Scientist: How does a binder grip a site where aromatic and aliphatic side chains lie among lysines and arginines? The target is a DM2 domain-containing protein, and the binder is an 86-residue helical minibinder.

Target sequence: MATKTEKAAPKAAKTTKADEPKAAKAAPAKTAKPAAGAKPNALQQPLKPSADLGAIVGTNPLPRGEVVSKVWDYIKKHNLQNPENKREILADDKLKKVFGKDKCSMFEMNKHLAAHLKS

Starting binder: SEEDRFMKKVAHYYQFLELLYEYFKKNPKLVSKKILNKIKSLRNRYEKEPIKSDAELKKAIKELKKFSSYSEDMSKSFDSFLKLIQ

Backbone model:
């Protein structure tokens, strides 16, 4: 059988370019907080900020986790991290009233935040 | 950025450690003196040696879970803390 005329015949790969426009699924709904009638755990308990802390996070009672998030957002917005050591916070006038000094570490900051959240 | 997210997680960890210490100081019958002193030593360590990496943070969180298990309220609080750093 000598009549051989083929070589790599590329199989016709179709254009299955189906861009399925998979709608990027919307993120699922948030997890609900504990149902009414459940007591908040210690982390979720709203605490009243001092006047000095309230200038940064608002004066309404809020949980400790929200305080940390709001203070961190404030630090980032105002560029209060030491560029040579991002774990050190360089206080502006408002944070100085909370820290009682010009700078502190992130660990020390949380001790000051806790002292400003007593009920 | 990735470092910013890490630093925020560390801030949440430090806050929870402070809550845990205050909780067991206020409720001394829930843990032995030995356990409370271990929590205190952990706080003293982080005053001197910050958490610097994801690996250190993951180890620290595992240890935090162990201490939280001494109280149902702290266990539930720990679960809420995990959601915050998710």
């Amino acid at each position: 059988m000598a009549t051989k005329t083929e070589k790599a015949a590329p199989k016709a790969a179709k254009t299955t370019k189906a861009d399925e426009p998979k709608a990027a699924k919307a993120a699922p709904a948030k997890t609900a907080k504990p149902a009414a009638g459940a007591k908040p755990n210690a982390l979720q308990q709203p605490l009243k900020p001092s006047a000095d802390l309230g200038a940064i996070v608002g004066t309404n009672p809020l949980p400790r986790g929200e305080v940390v998030s709001k203070v961190w957002d404030y630090i980032k917005k105002h560029n209060l991290q030491n560029p040579e050591n991002k774990r050190e916070i360089l206080a502006d006038d408002k944070l100085k009233k909370v820290f009682g000094k010009d700078k502190c570490s992130m660990f020390e900051m949380n001790k000051h935040l806790a002292a400003h959240l007593k009920s | 950025s990735e470092e910013d997210r890490f630093m925020k997680k560390v801030a949440h960890y430090y806050q929870f450690l402070e809550l845990l210490y205050e909780y067991f100081k206020k409720n001394p019958k829930l843990v032995s003196k030995k356990i409370l002193n271990k929590i205190k030593s952990l706080r003293n360590r982080y005053e001197k040696e910050p958490i610097k990496s994801d690996a250190e943070l993951k180890k620290a969180i595992k240890e935090l879970k162990k201490f939280s298990s001494y109280s149902e309220d702290m266990s539930k609080s720990f679960d809420s803390f995990l959601k915050l750093i998710q």

Colleague: It has to cover the oily patches while accommodating the charges around them. Every structure and outcome here is computed rather than measured.

Scientist: Would S80Q, in helix 4, be a step backward for this binder?

Colleague: No, the prediction is more like standing still. Serine hydrogen-bonds to target N41 and Q44, while glutamine gives up N41 but bonds to and rests against Q44. The starting design remains the running best.

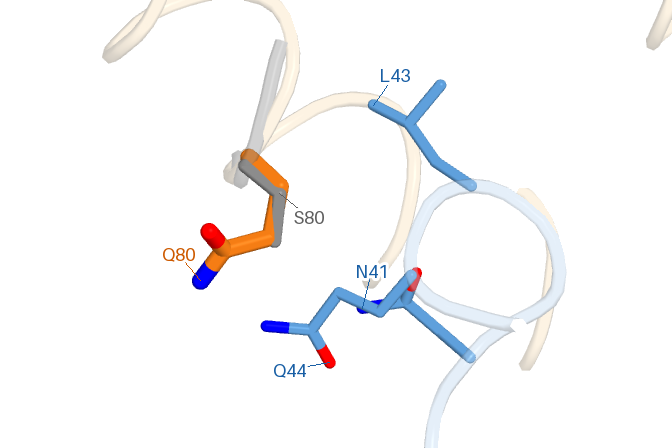
S80Q is shown with the old side chain in gray, the new one in orange, and target N41, L43 and Q44 in blue. Throughout, dashed lines are the polar contacts of just the one model drawn; a bond that most other predictions lack is treated as absent in the text.

Scientist: After K8R, in helix 1, how well does it bind?

Colleague: Probably better than before, so this mutant becomes the running best. Lysine lies against target S69 and W72, whereas arginine keeps W72 and forms a salt bridge with target D73. Binder V10 and A11 also gain contact with target M106 and W72, respectively, so the broader side chain may seat the helix better.

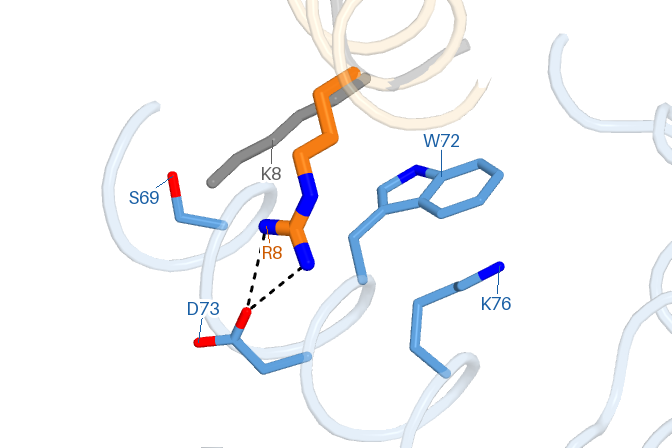
K8R is shown with target S69, W72 and D73.

Scientist: What happens to binding with E3W+Q15W, both in helix 1?

Colleague: It probably deteriorates. Binder position 3 loses its salt bridge to target K86. At position 15, tryptophan reaches beyond target R64 and V68 to residues including L113 and L117, but binder M7, H12 and S77 lose contacts. Either the lost charge or the added bulk could be responsible.

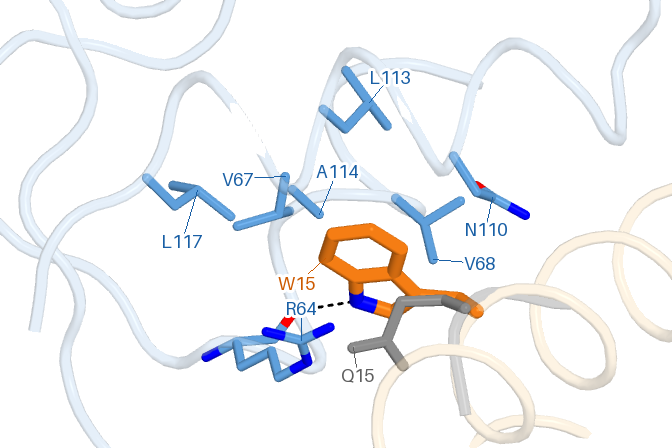
Q15W is shown with target R64, V68, L113 and L117.

Scientist: Would D73N, in helix 4, hurt how the binder sticks?

Colleague: No, likely no real effect. Both side chains hydrogen-bond to the backbone of target A42, a job that apparently needs no charge.

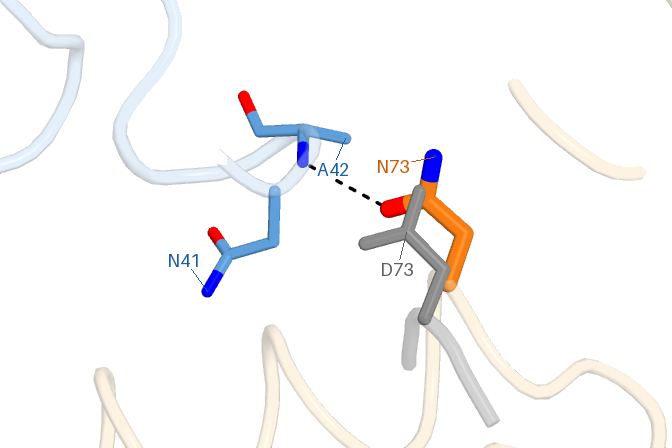
D73N is shown with target N41 and A42.

Scientist: Would F16Y+S80N be a step backward?

Colleague: No, predicted binding stands still. In helix 1, tyrosine only grazes target L43, where phenylalanine sits snugly. Asparagine touches target Q44 without serine's hydrogen bonds. New contacts, such as binder Y23 against target A42, may compensate.

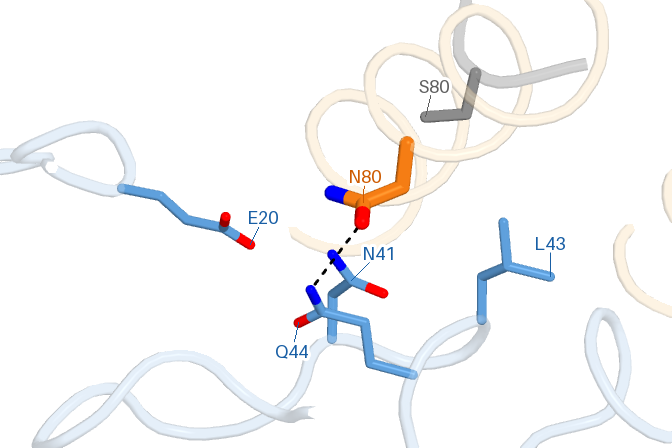
S80N is shown with target N41, L43 and Q44.

Scientist: After V10A+L84K, how well does it bind?

Colleague: Probably less well than before. Alanine in helix 1 loses valine's contact with target M106. In helix 4, lysine trades leucine's contact with target A32 for G65 and a salt bridge to E66. Uncovering the methionine may outweigh that bridge, but neither substitution is tested alone.

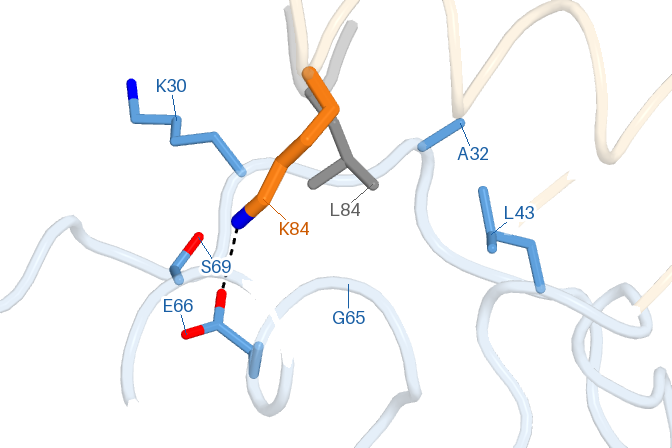
L84K is shown with target A32, G65 and E66.

Scientist: What happens when helix 1 carries D4R?

Colleague: Binding probably deteriorates sharply. Aspartate forms a salt bridge with target K76, while arginine merely lies against it, and binder V10 and A11 lose their target contacts. Putting a positive charge beside a lysine is the likely cause.

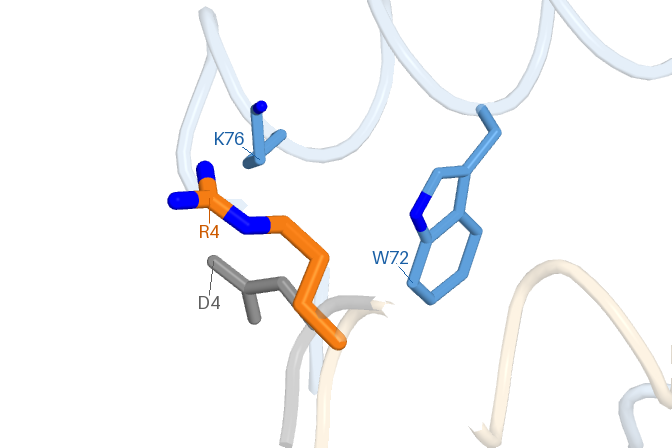
D4R is shown with target W72 and K76.

Scientist: Would M7L+Y46L hurt how it sticks?

Colleague: No, it's actually predicted to help, and the running best becomes M7L+K8R+Y46L. In helix 1, leucine keeps methionine's contacts with target K86 and R87 but drops W72 and M106. In helix 2, leucine replaces tyrosine against target F107. These contacts don't explain the gain or reveal which substitution provides it.

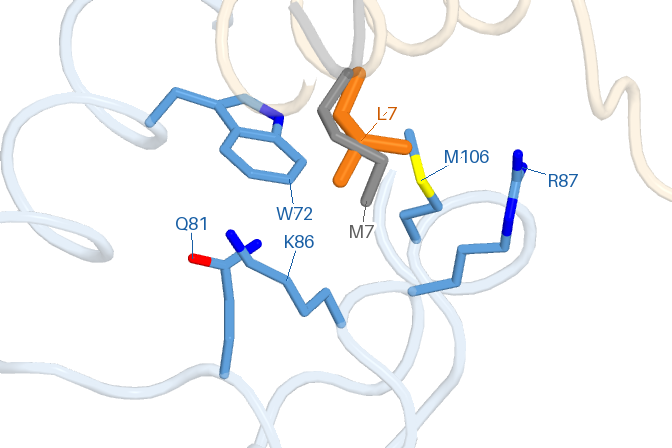
M7L is shown with target W72, K86, R87 and M106.

Scientist: Would D73N be a step backward on this new background?

Colleague: No, the prediction again barely moves. The amide preserves aspartate's hydrogen bond to the backbone of target A42.

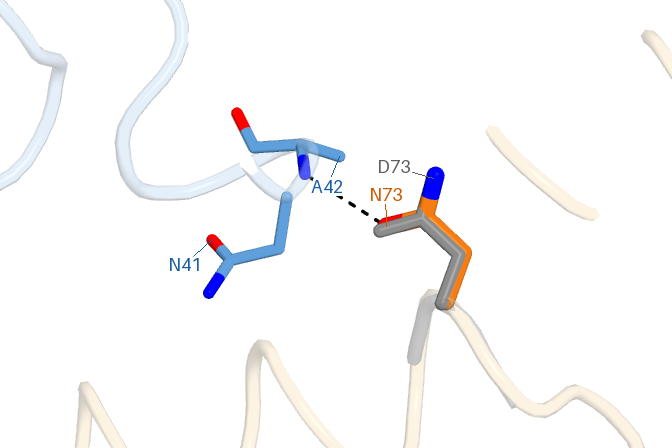
D73N is shown with target N41 and A42, with the old binder laid onto the new pose.

Scientist: After E72K+D73N, how well does it bind?

Colleague: Probably about as well as before. Binder position 72, in helix 4, makes no lasting target contact with either charge, and asparagine still bonds to target A42.

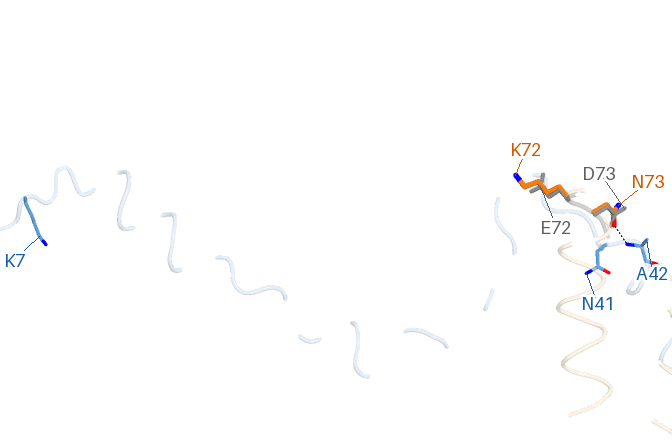
E72K+D73N is shown with target K7, N41 and A42.

Scientist: What happens to binding with R43H+K76R?

Colleague: It probably stays level. In helix 2, histidine removes a positive charge near target K111 and touches both that lysine and F107. In helix 4, arginine exchanges a backbone hydrogen bond with target N41 for a bond to P40, but approaches target K39. One repulsion may simply replace another.

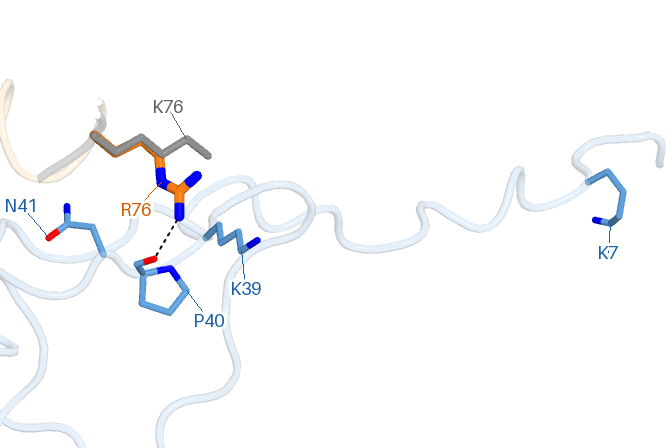
K76R is shown with target K39, P40 and N41.

Scientist: Would Y14Q+Q15M, in helix 1, hurt its grip?

Colleague: No, likely no real effect. Glutamine loses tyrosine's contact with target M106 but keeps F107 and N110. Methionine stays against target R64 and V68 and adds L43, so the nonpolar loss and gain may cancel.

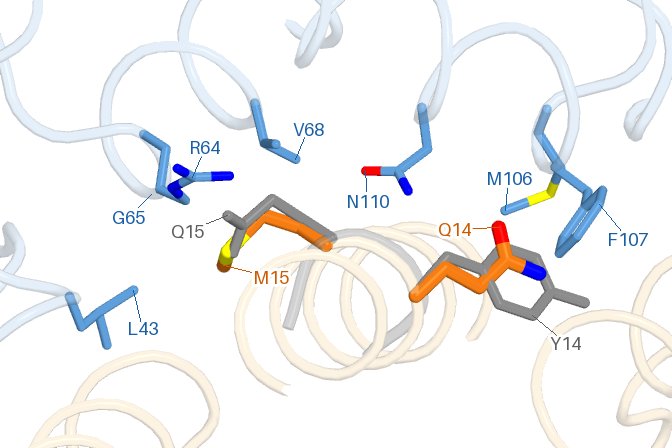
Y14Q+Q15M is shown with target L43, R64, V68, M106, F107 and N110.

Scientist: Would R8Y+E47Y be a step backward?

Colleague: Yes, predicted binding worsens. At binder position 8, tyrosine keeps target W72 and hydrogen-bonds to S69, but the salt bridge to target D73 goes. At position 47, in helix 2, tyrosine keeps target F107 but loses the bridge to K111. The cost can't be assigned to either substitution alone.

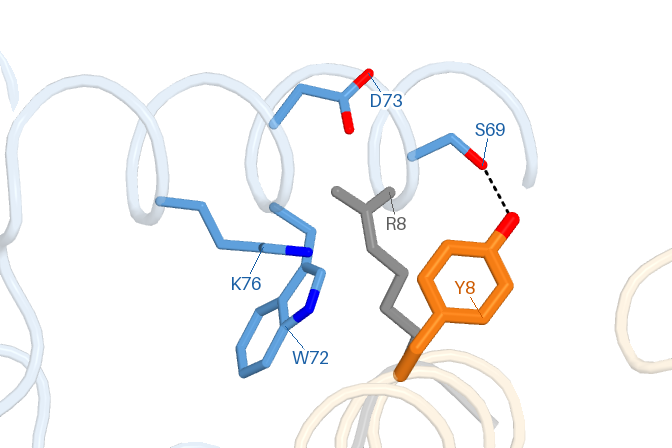
R8Y is shown with target S69, W72 and D73.

Scientist: After F6N+E47R, how well does it bind?

Colleague: Probably about as well as before. Binder F6, in helix 1, only brushes target R87, so asparagine has little to lose. Arginine keeps target F107 while giving up glutamate's bridge to K111. That bridge seems dispensable here, though a new backbone hydrogen bond from binder A11 to target N110 may compensate.

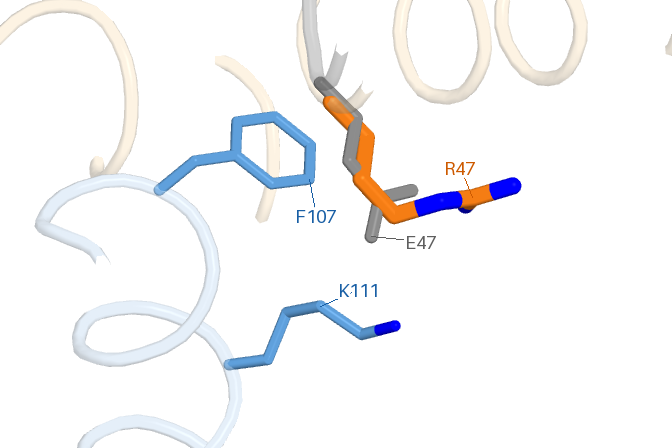
E47R is shown with target F107 and K111.

Scientist: What happens when the binder carries S80Y?

Colleague: Binding probably deteriorates. The ring lies across target N41, L43 and Q44 without serine's hydrogen bonds, and helix 1 loses contacts, including the bridge from binder E22 to target R64. Since glutamine and asparagine are tolerated here, the ring's bulk may be shifting the binder.

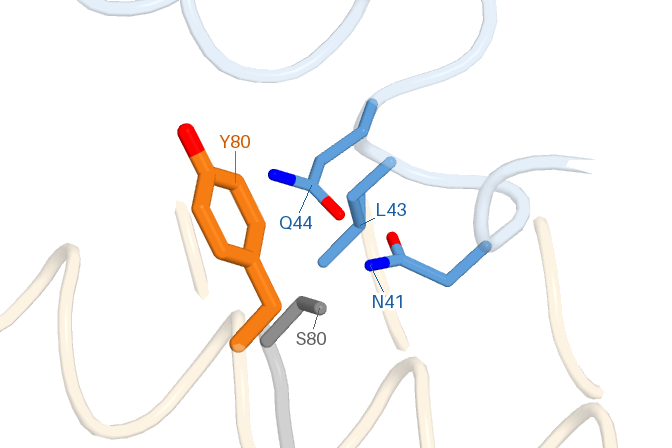
S80Y is shown with target N41, L43 and Q44.

Scientist: Would R8W hurt how it sticks?

Colleague: No, likely no real effect. Tryptophan stays against target W72 but cannot bridge to target D73. This suggests that a broad, flat side chain can serve here without the charge.

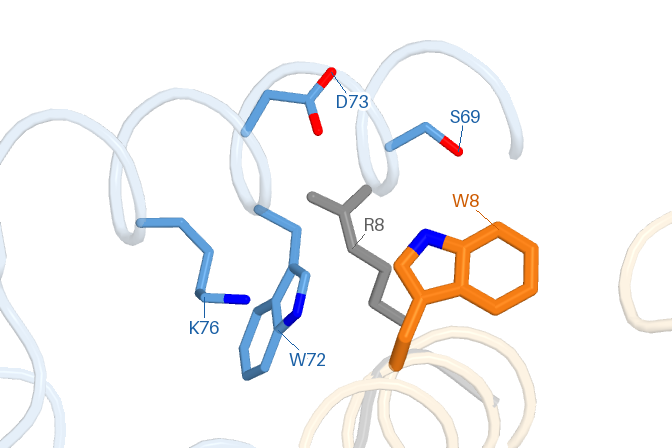
R8W is shown with target W72 and D73.

Scientist: Would L46H+E72K be a step backward?

Colleague: No, it's predicted to hold its ground. Histidine rests against target F107 as leucine does, and binder position 72 still has no consistent partner.

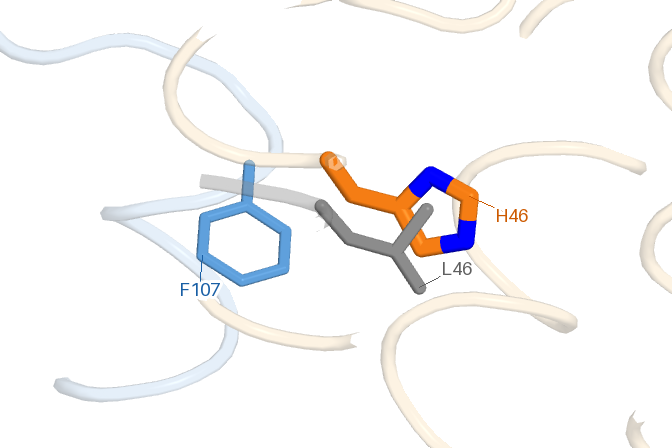
L46H is shown with target F107.

Scientist: Which design is best overall?

Colleague: The one carrying M7L+K8R+Y46L. It is predicted to bind far better than the start, and its interface is modelled with confidence.

Final binder: SEEDRFLRKVAHYYQFLELLYEYFKKNPKLVSKKILNKIKSLRNRLEKEPIKSDAELKKAIKELKKFSSYSEDMSKSFDSFLKLIQ

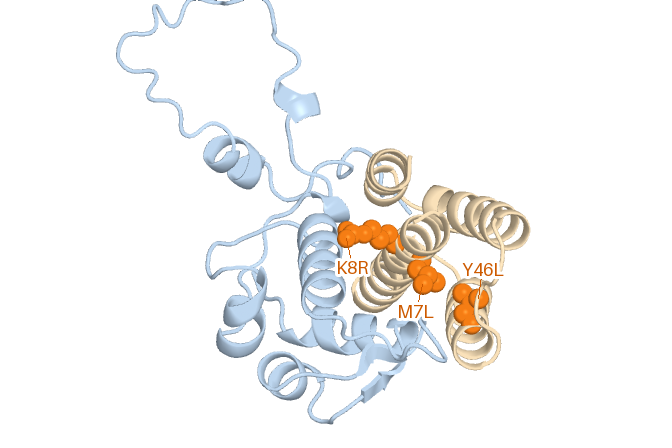
The whole final complex is shown with the target in pale blue, the binder in pale orange, and the side chains that differ from the start as orange spheres.

Scientist: So what does this target want from a binder?

Colleague: The predictions favor a helix 1 that combines charge pairing with nonpolar cover. That means an acid at binder position 4 facing target K76 and K86, and a broad side chain at 8, arginine or tryptophan, against target W72. Binder V10 covers target M106, Y14 meets target F107 and N110, and F16 and L19 cover target L43. Leucines at binder positions 7 and 46 are favored as a pair, though 46 also accepts histidine.

In helix 4, they favor modest polar side chains at 73, 77 and 80, which hydrogen-bond along target N41 to Q44. Above all, they argue against arginine at binder position 4. They also disfavor tyrosine at 80 and the combinations E3W+Q15W, V10A+L84K and R8Y+E47Y, each of which gains contacts at the expense of existing ones.